The target is a single-stranded DNA-binding protein from Bacteroidales, possibly just one domain of it: MKKFENTFAVSGFVGRDAEIRQFANTSVARFSMAVGRTEKSGDESTRISAFMNIEAWRKNEKAESFDILTKGSLITVEGHFKPEEWTDADGVKHNRVILVATRFYPTADKEQKAEKQEKES

The starting binder is a nanobody (VHH), numbered sequentially along its chain: DVQLVESGGGLVHPGGSLRLSCAASGRTSSLAAMGWFRQAPGKDREFVAAITLRDGRIYYADSVQGRFTISRDNDKNSVYLQMNSLKPEDTAVYYCAADEWDLKLKEEEYYEYWGRGTQVTVSS

In silico complex, binder last:
């Protein structure tokens, strides 16, 4: 049986302080992150970037890890895509992709300097 | 706060139909999801249907797919559950639920606000 991969890893600046909600046993954070890459066309380079929404889940006793999810923080996120699909009342099929963080942590100094340069260009 | 009031329950024969309503009042502009759960005597409460209020995503339990339809009033903070082809196993107290977040809509743990329920009885 083949194993199918579903992972992503991105680094970028948090766009706003995370919204945090606590439930009975688990907590969730929703935040945005500037995600992009440098595209080359001939001799020219263009930075393409947009904010992407990410959610993260932790047991309540580990929710302090969400404290780094503050506006302007440079973080690295590793996670997977959660696809969702539905058909509306008119019979039109819809889908979306949720970015689910499994790990997130501050980006190292060398990566932070590189990311700032890309964002400013 | 948000208050939820269910209505429309009753007694119906197998194969019949009922339409449940849930009216939300209070601080309703912050709601992102509303849904229906049910609890039969001696059983755990189970998911029936849910709708997200900002973008209209709809979810059903497998046991009601094709028979029940959840909908909302575009101009009001109300949701409806049209129940067709009712079976005796649909007999339960039906609860309206709502939350300010649209997370894991099939799991009751992720809903903060609950109505008091309305009885639906399907018997011959």
């Amino acid at each position: 049986m083949k194993k199918f991969e579903n992972t992503f890893a991105v680094s970028g600046f948090v766009g706003r302080d995370a919204e945090i909600r606590q439930f009975a046993n688990t907590s969730v954070a929703r935040f945005s992150m500037a995600v992009g890459r440098t595209e080359k066309s001939g001799d020219e380079s263009t930075r393409i970037s947009a904010f992407m929404n990410i959610e993260a889940w932790r047991k309540n006793e580990k929710a302090e890890s969400f404290d780094i999810l503050t506006k302007g923080s440079l973080i690295t996120v590793e996670g997977h895509f959660k696809p969702e699909e539905w058909t509306d009342a008119d019979g039109v099929k819809h889908n979306r992709v949720i970015l689910v963080a499994t790990r997130f942590y501050p980006t190292a100094d060398k990566e932070q300097k590189a990311e700032k340069q890309e964002k400013e260009s | 706060d948000v208050q939820l009031v269910e209505s429309g329950g009753g007694l119906v024969h197998p194969g019949g139909s009922l339409r449940l309503s849930c009216a939300a009042s209070g601080r309703t502009s912050s709601l992102a999801a509303m849904g229906w759960f049910r609890q039969a005597p001696g059983k755990d409460r189970e998911f029936v249907a849910a709708i997200t209020l900002r973008d209209g995503r709809i979810y059903y339990a497998d046991s009601v797919q094709g028979r029940f339809t959840i909908s909302r009033d575009n101009d009001k903070n109300s949701v409806y559950l049209q129940m067709n082809s009712l079976k005796p196993e649909d007999t339960a107290v039906y609860y309206c639920a709502a939350d300010e977040w649209d997370l894991k809509l099939k799991e009751e743990e992720y809903y903060e606000y609950w109505g008091r329920g309305t009885q639906v009885t399907v018997s011959s």

All structures and outcomes here were computed, not measured, with each effect judged at the predicted interface.

## Trial 1

Lys104→Arg, in the binder's CDR3, left predicted binding unchanged. Both side chains lay against the target's Trp57, although arginine also brought its positive charge near the target's Lys82. Elsewhere, binder Tyr59 gained packing against target Glu84, while binder Leu103 lost touch with target Phe23. The starting design remained the parent.

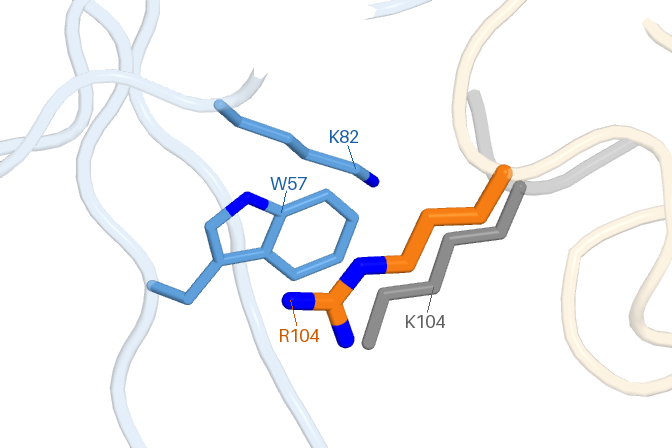
Lys104→Arg beside Trp57 and Lys82, with the old side chain gray, the new one orange and target residues blue. Each close-up shows one of several predicted models, with close polar atoms joined by dashes; the text goes by what most predictions agree on, which may be fewer bonds.

## Trial 2

Asp99→Glu with Leu103→Tyr, both in CDR3, sharply reduced predicted binding. Asp99 had formed a salt bridge with the target's Arg21, and Leu103 had sat against its Phe23, Val28 and Trp57. The variant could not be placed reliably on the target, so there were no new contacts to compare, and either substitution could have been responsible.

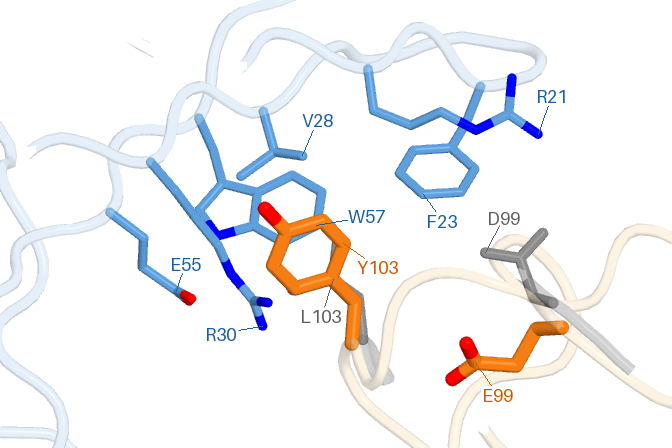
Leu103→Tyr and Asp99→Glu with target Arg21, Phe23, Val28, Arg30 and Trp57.

## Trial 3

Glu109→Gln and Tyr110→Phe in CDR3 together made no real difference to predicted binding. Position 109 only grazed the target before and after. Phe110 kept the tyrosine's packing against target Phe23 and Trp57 but, lacking a hydroxyl, lost the hydrogen bond to Thr26. That bond therefore seemed dispensable. Neither substitution was kept.

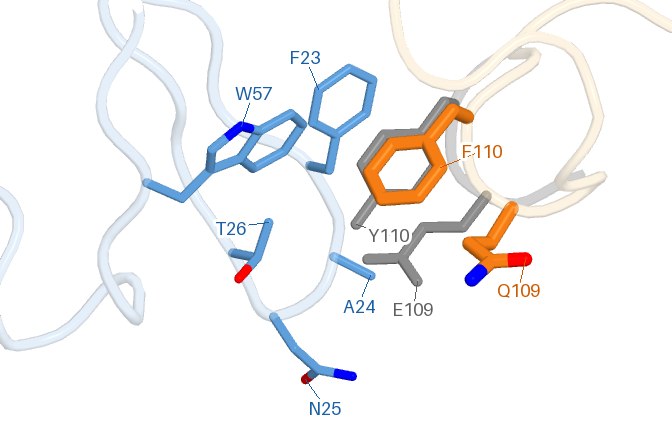
Tyr110→Phe and Glu109→Gln near target Phe23, Asn25, Thr26 and Trp57.

## Trial 4

With Leu103→Phe, predicted binding stayed about the same. The new ring still met the target's Val28 and Trp57 but no longer packed against Phe23. This hydrophobic patch apparently had room for a larger nonpolar group without rewarding it, and the parent kept its leucine.

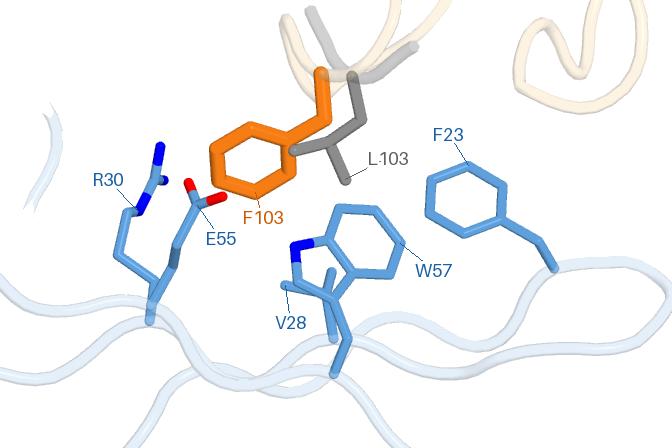
Leu103→Phe among target Phe23, Val28 and Trp57.

## Trial 5

Lys104→Arg combined with Glu112→Arg, also in CDR3, improved predicted binding. Arg104 behaved as in trial 1, resting on target Trp57 near Lys82, with the same shifts at binder Tyr59 and Leu103. At position 112, a salt bridge to the target's Arg21 gave way to two positive charges close together, which would normally be unfavorable, so the contacts do not explain the gain.

Since Arg104 alone had been neutral, the benefit probably came from Arg112 or from the pairing. The double variant became the parent.

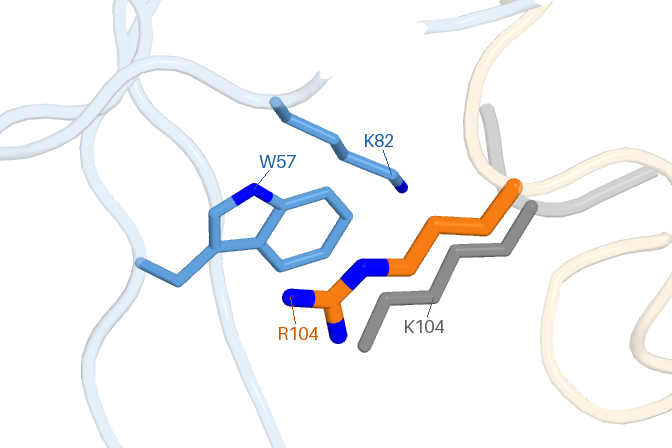
Lys104→Arg next to target Trp57 and Lys82.

## Trial 6

The predicted effect of Arg104→Ile was negative. Isoleucine still touched the target's Trp57 and removed the like-charge pairing with Lys82, which might have been expected to help. One interpretation is that a long, positively charged side chain suits the tryptophan ring better than a short, branched one, perhaps through a cation–π interaction. Arg104 stayed.

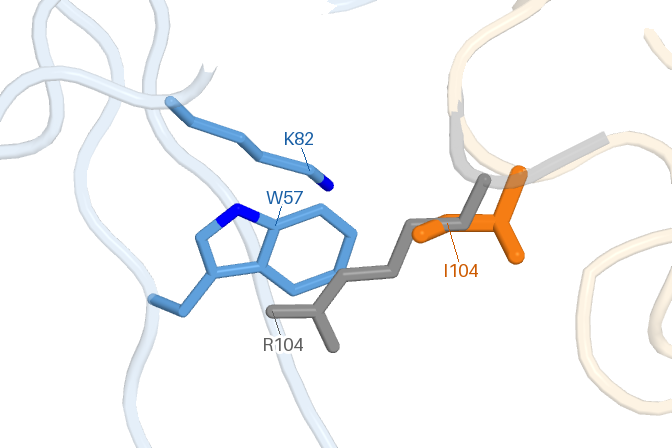
Arg104→Ile with target Trp57 and Lys82.

## Trial 7

Ile58→Leu, in CDR2, improved predicted binding. The backbone hydrogen bond from this position to the target's Thr87 survived, while the side chain moved its packing from Ala89, in a loop, to the strand residues Thr87 and Asp88. Binder Glu100 also gained a salt bridge with target Arg21.

Leucine branches one carbon farther from the backbone than isoleucine, which may have let it lie more comfortably along that strand. It was carried into the new parent.

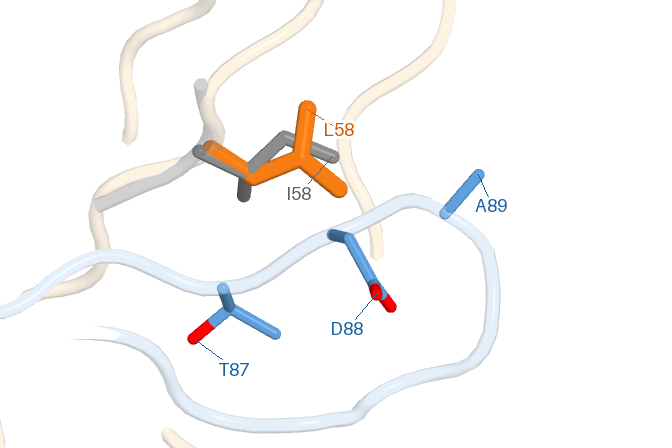
Ile58→Leu alongside target Thr87, Asp88 and Ala89.

## Trial 8

Leu103→Ile had a positive predicted effect. In the parent, leucine contacted the target's Val28, Arg30 and Trp57, whereas isoleucine exchanged Arg30 for Phe23 and so gathered three hydrophobic partners. The two residues are the same size, which points to shape as the cause. The Phe23 contact may not be the whole story, since losing it earlier had cost nothing evident. Ile103 joined the parent.

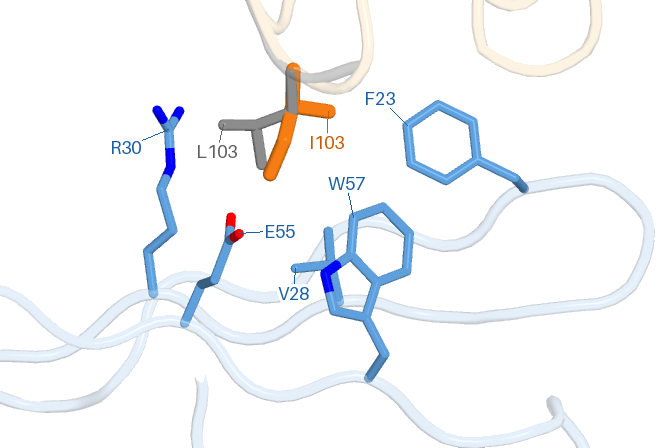
Leu103→Ile amid target Phe23, Val28, Arg30 and Trp57.

## Trial 9

Predicted binding fell when Thr52→Asn in CDR2 was paired with Tyr110→Phe. Thr52 had made no consistent contact, and asparagine merely brushed the target's Arg96. Phe110 packed against target Phe23 and Trp57 just as tyrosine had.

The larger changes lay elsewhere. Binder Asp55 and Arg57 gained salt bridges with target Arg96 and Glu84, respectively, and binder Glu109 hydrogen-bonded to the backbone of target Asn25. However, binder Leu58 lost both its backbone bond and its packing along the target strand. That loss may have outweighed the gains, though neither substitution was tested alone. Both were dropped.

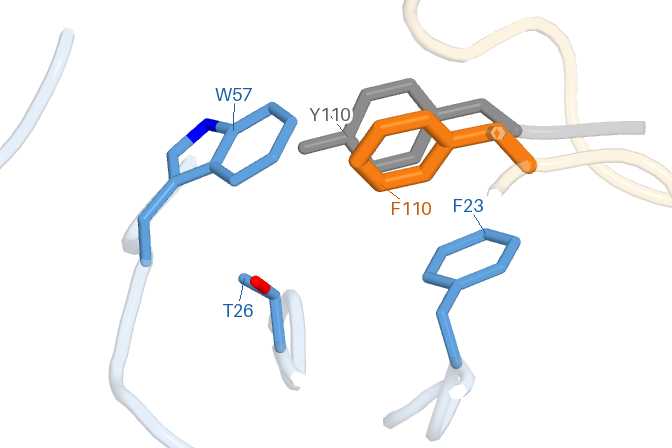
Tyr110→Phe near target Phe23, Thr26 and Trp57.

## Trial 10

Ile103→Arg greatly reduced predicted binding. Arginine kept contact with the target's Trp57 and formed a salt bridge with Glu55, but it left Phe23 and Val28 and lay against the like-charged Arg30. Binder Tyr110 regained its hydrogen bond to target Thr26, while binder Tyr60 lost its packing on target Thr87. The new polar bonds apparently could not pay for the lost hydrophobic contacts and the charge repulsion, and Ile103 stayed.

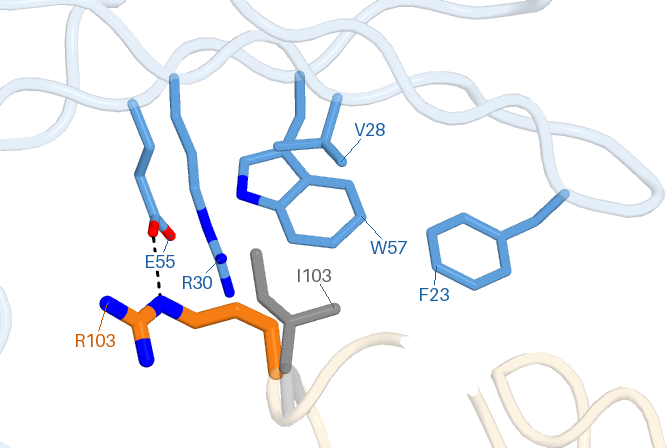
Ile103→Arg with target Phe23, Val28, Arg30, Glu55 and Trp57.

## Trial 11

Glu100→Thr, in CDR3, left predicted binding essentially unchanged. The salt bridge to the target's Arg21 disappeared, and the shorter, neutral threonine hardly reached that residue. Binder Asp99 already paired with Arg21, so a second acid may have been redundant. The parent was retained.

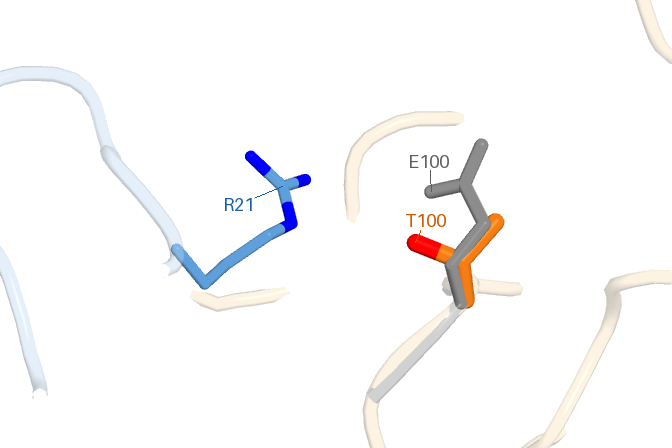
Glu100→Thr beside target Arg21.

## Trial 12

Arg57→Phe in CDR2 together with Arg104→His had a strongly negative predicted effect. In the parent, binder Arg57 lay on target Trp86 near Arg96, and binder Arg104 lay on target Trp57 near Lys82. No dependable binding pose emerged for the variant. Two arginine–tryptophan pairings had been replaced at once, so this trial could not apportion the loss, and the parent stood.

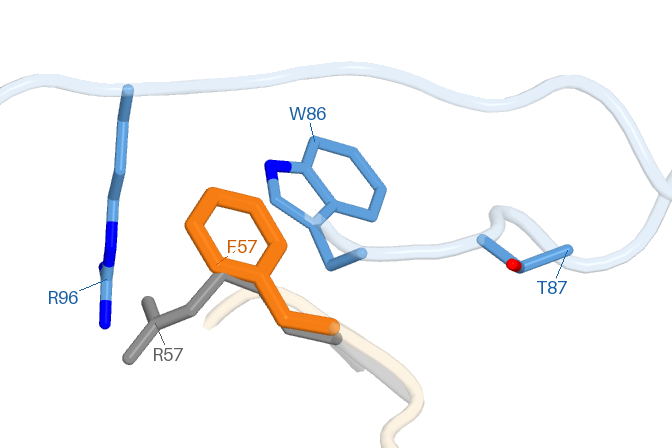
Arg57→Phe near target Trp86, Thr87 and Arg96.

## Trial 13

Arg57→Gly with Tyr110→His also reduced predicted binding by a large margin. Without a side chain, position 57 only skimmed the target's Trp86 and Thr87, while His110 still packed against target Phe23 and Trp57. Binder Tyr59 lost its hydrogen bond to target Glu84, and binder Tyr60 and Ile103 came away from target Thr87 and Phe23, respectively. Glycine may have loosened CDR2, but the smaller, more polar ring at 110 could also have contributed. Neither was kept.

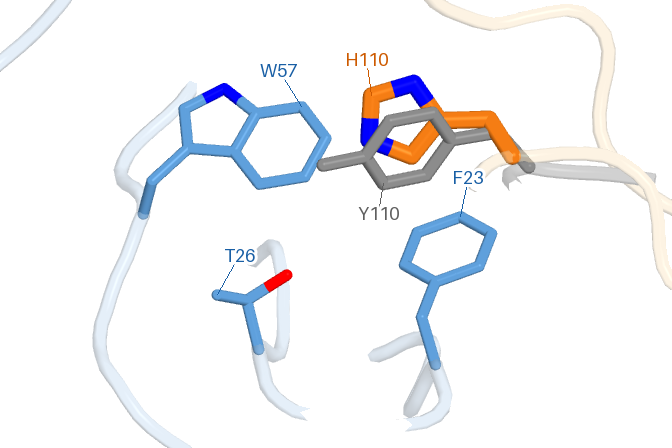
Tyr110→His with target Phe23, Thr26 and Trp57.

## Trial 14

Arg104→Tyr reduced predicted binding. Tyrosine packed against both Trp57 and Lys82 of the target and avoided the like-charge pairing, yet it did worse than arginine. As with isoleucine, touching the tryptophan was not enough, which again suggested that charge or flexibility mattered here. The parent kept Arg104.

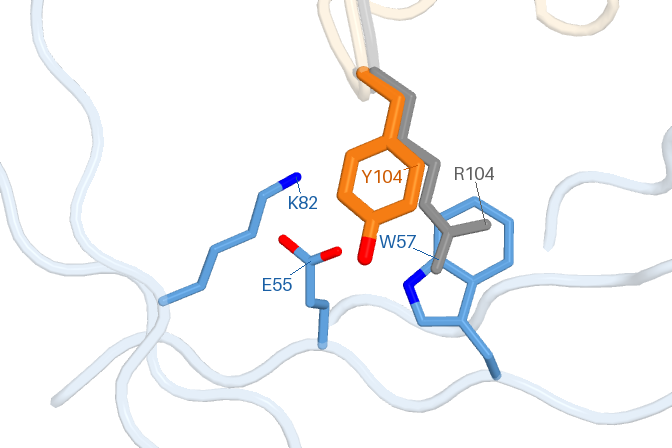
Arg104→Tyr near target Glu55, Trp57 and Lys82.

## Trial 15

For Asp55→Gly in CDR2, the predicted effect was neutral. Neither residue made a lasting contact with the target, consistent with a position that contributed little to the interface in this parent. The substitution was not adopted.

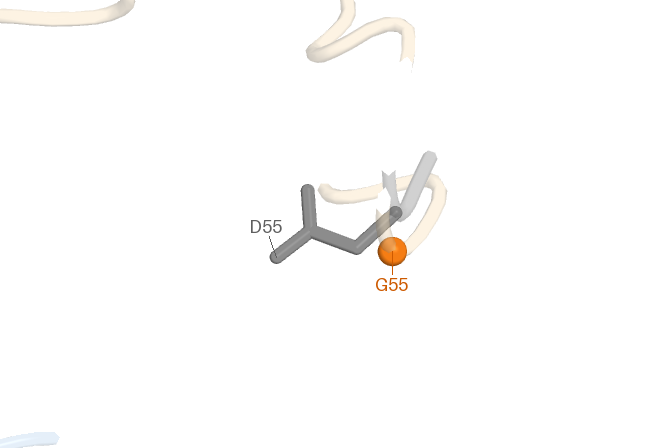
Asp55→Gly, with no target residue close enough to be drawn.

## Trial 16

Arg57→Phe on its own reduced predicted binding, though less severely than in trial 12. The ring spread beyond target Trp86 to pack against Glu84, Glu85, Asn95 and Arg96 as well. Binder Asp55 and Tyr59 gained a salt bridge and a hydrogen bond, respectively, with target Arg96, and binder Leu58 picked up target Trp86.

But Leu58 lost its backbone bond to target Thr87 and its packing on Thr87 and Asp88, as in trial 9. The bulky ring probably pushed CDR2 out of its favored alignment with the strand. Arg57 stayed.

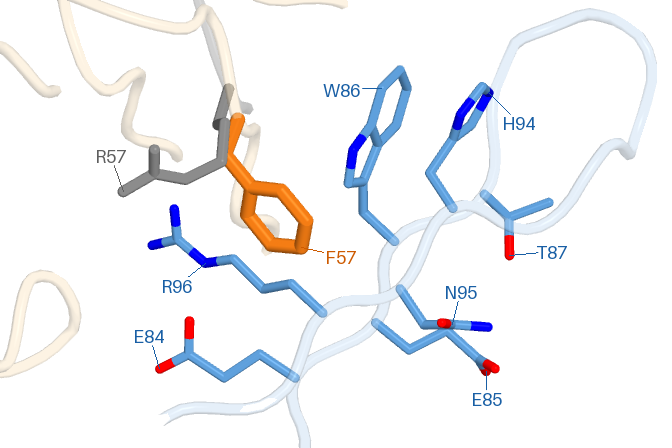
Arg57→Phe among target Glu84, Glu85, Trp86, Asn95 and Arg96.

## Trial 17

Predicted binding dropped steeply with Arg104→Phe. The parent's arginine had rested on target Trp57, but the variant gave no trustworthy pose, leaving its contacts unknown. The result fit the poorer showing of other uncharged residues here, without revealing why phenylalanine fared worse than tyrosine. It was discarded.

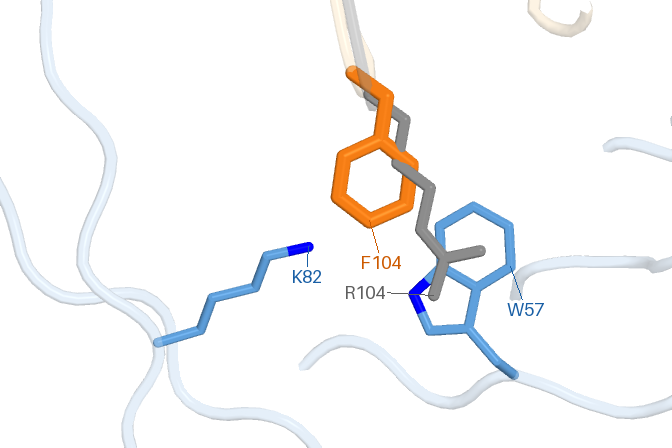
Arg104→Phe beside target Trp57 and Lys82.

## The final design and what the target favors

The best design was the parent established in trial 8, carrying Ile58→Leu, Leu103→Ile, Lys104→Arg and Glu112→Arg. Its predicted binding was much improved over the start, with moderate confidence in the modelled interface.

Final sequence: DVQLVESGGGLVHPGGSLRLSCAASGRTSSLAAMGWFRQAPGKDREFVAAITLRDGRLYYADSVQGRFTISRDNDKNSVYLQMNSLKPEDTAVYYCAADEWDIRLKEEEYYRYWGRGTQVTVSS

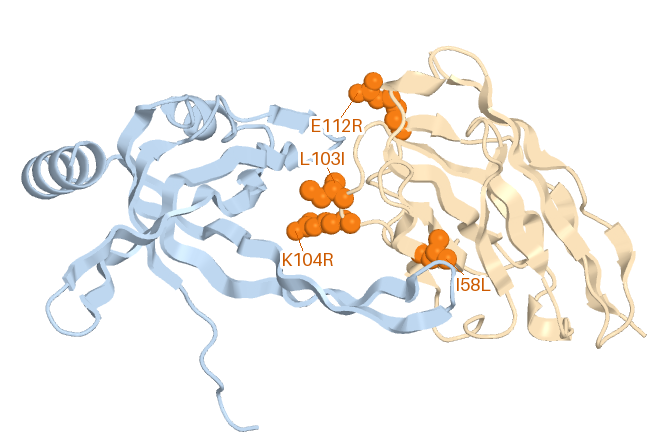
The final complex, with the target pale blue, the binder pale orange and the side chains that differ from the start as orange spheres.

The predictions favor a binder that holds two areas. In the first, CDR3 covers the target's Phe23, Val28 and Trp57. Binder position 103 needs a nonpolar side chain, with isoleucine the best tried and arginine strongly disfavored. Position 104 favors arginine or lysine against Trp57 over isoleucine or an aromatic ring. An aromatic residue at 110 shares this patch, and its hydroxyl appears optional.

Next to it, binder Trp101 packs against target Glu19, Ile20, Arg21, Val28 and Arg30, while binder Asp99 and Asp102 pair with Arg21 and Arg30. These look worth preserving, although none was tested alone. The acid at 100 appears dispensable, and the best design has arginine at 112 despite the neighboring target Arg21.

In the second area, CDR2 follows the target strand from Glu84 to Asp88. The predictions favor arginine at 57 against Trp86 and leucine at 58 with its backbone bond to Thr87, supported by the binder's Tyr59 and framework Tyr60. They argue against trading that alignment for extra side-chain contacts, and against replacing Arg57 or Arg104 simply because a like charge sits nearby.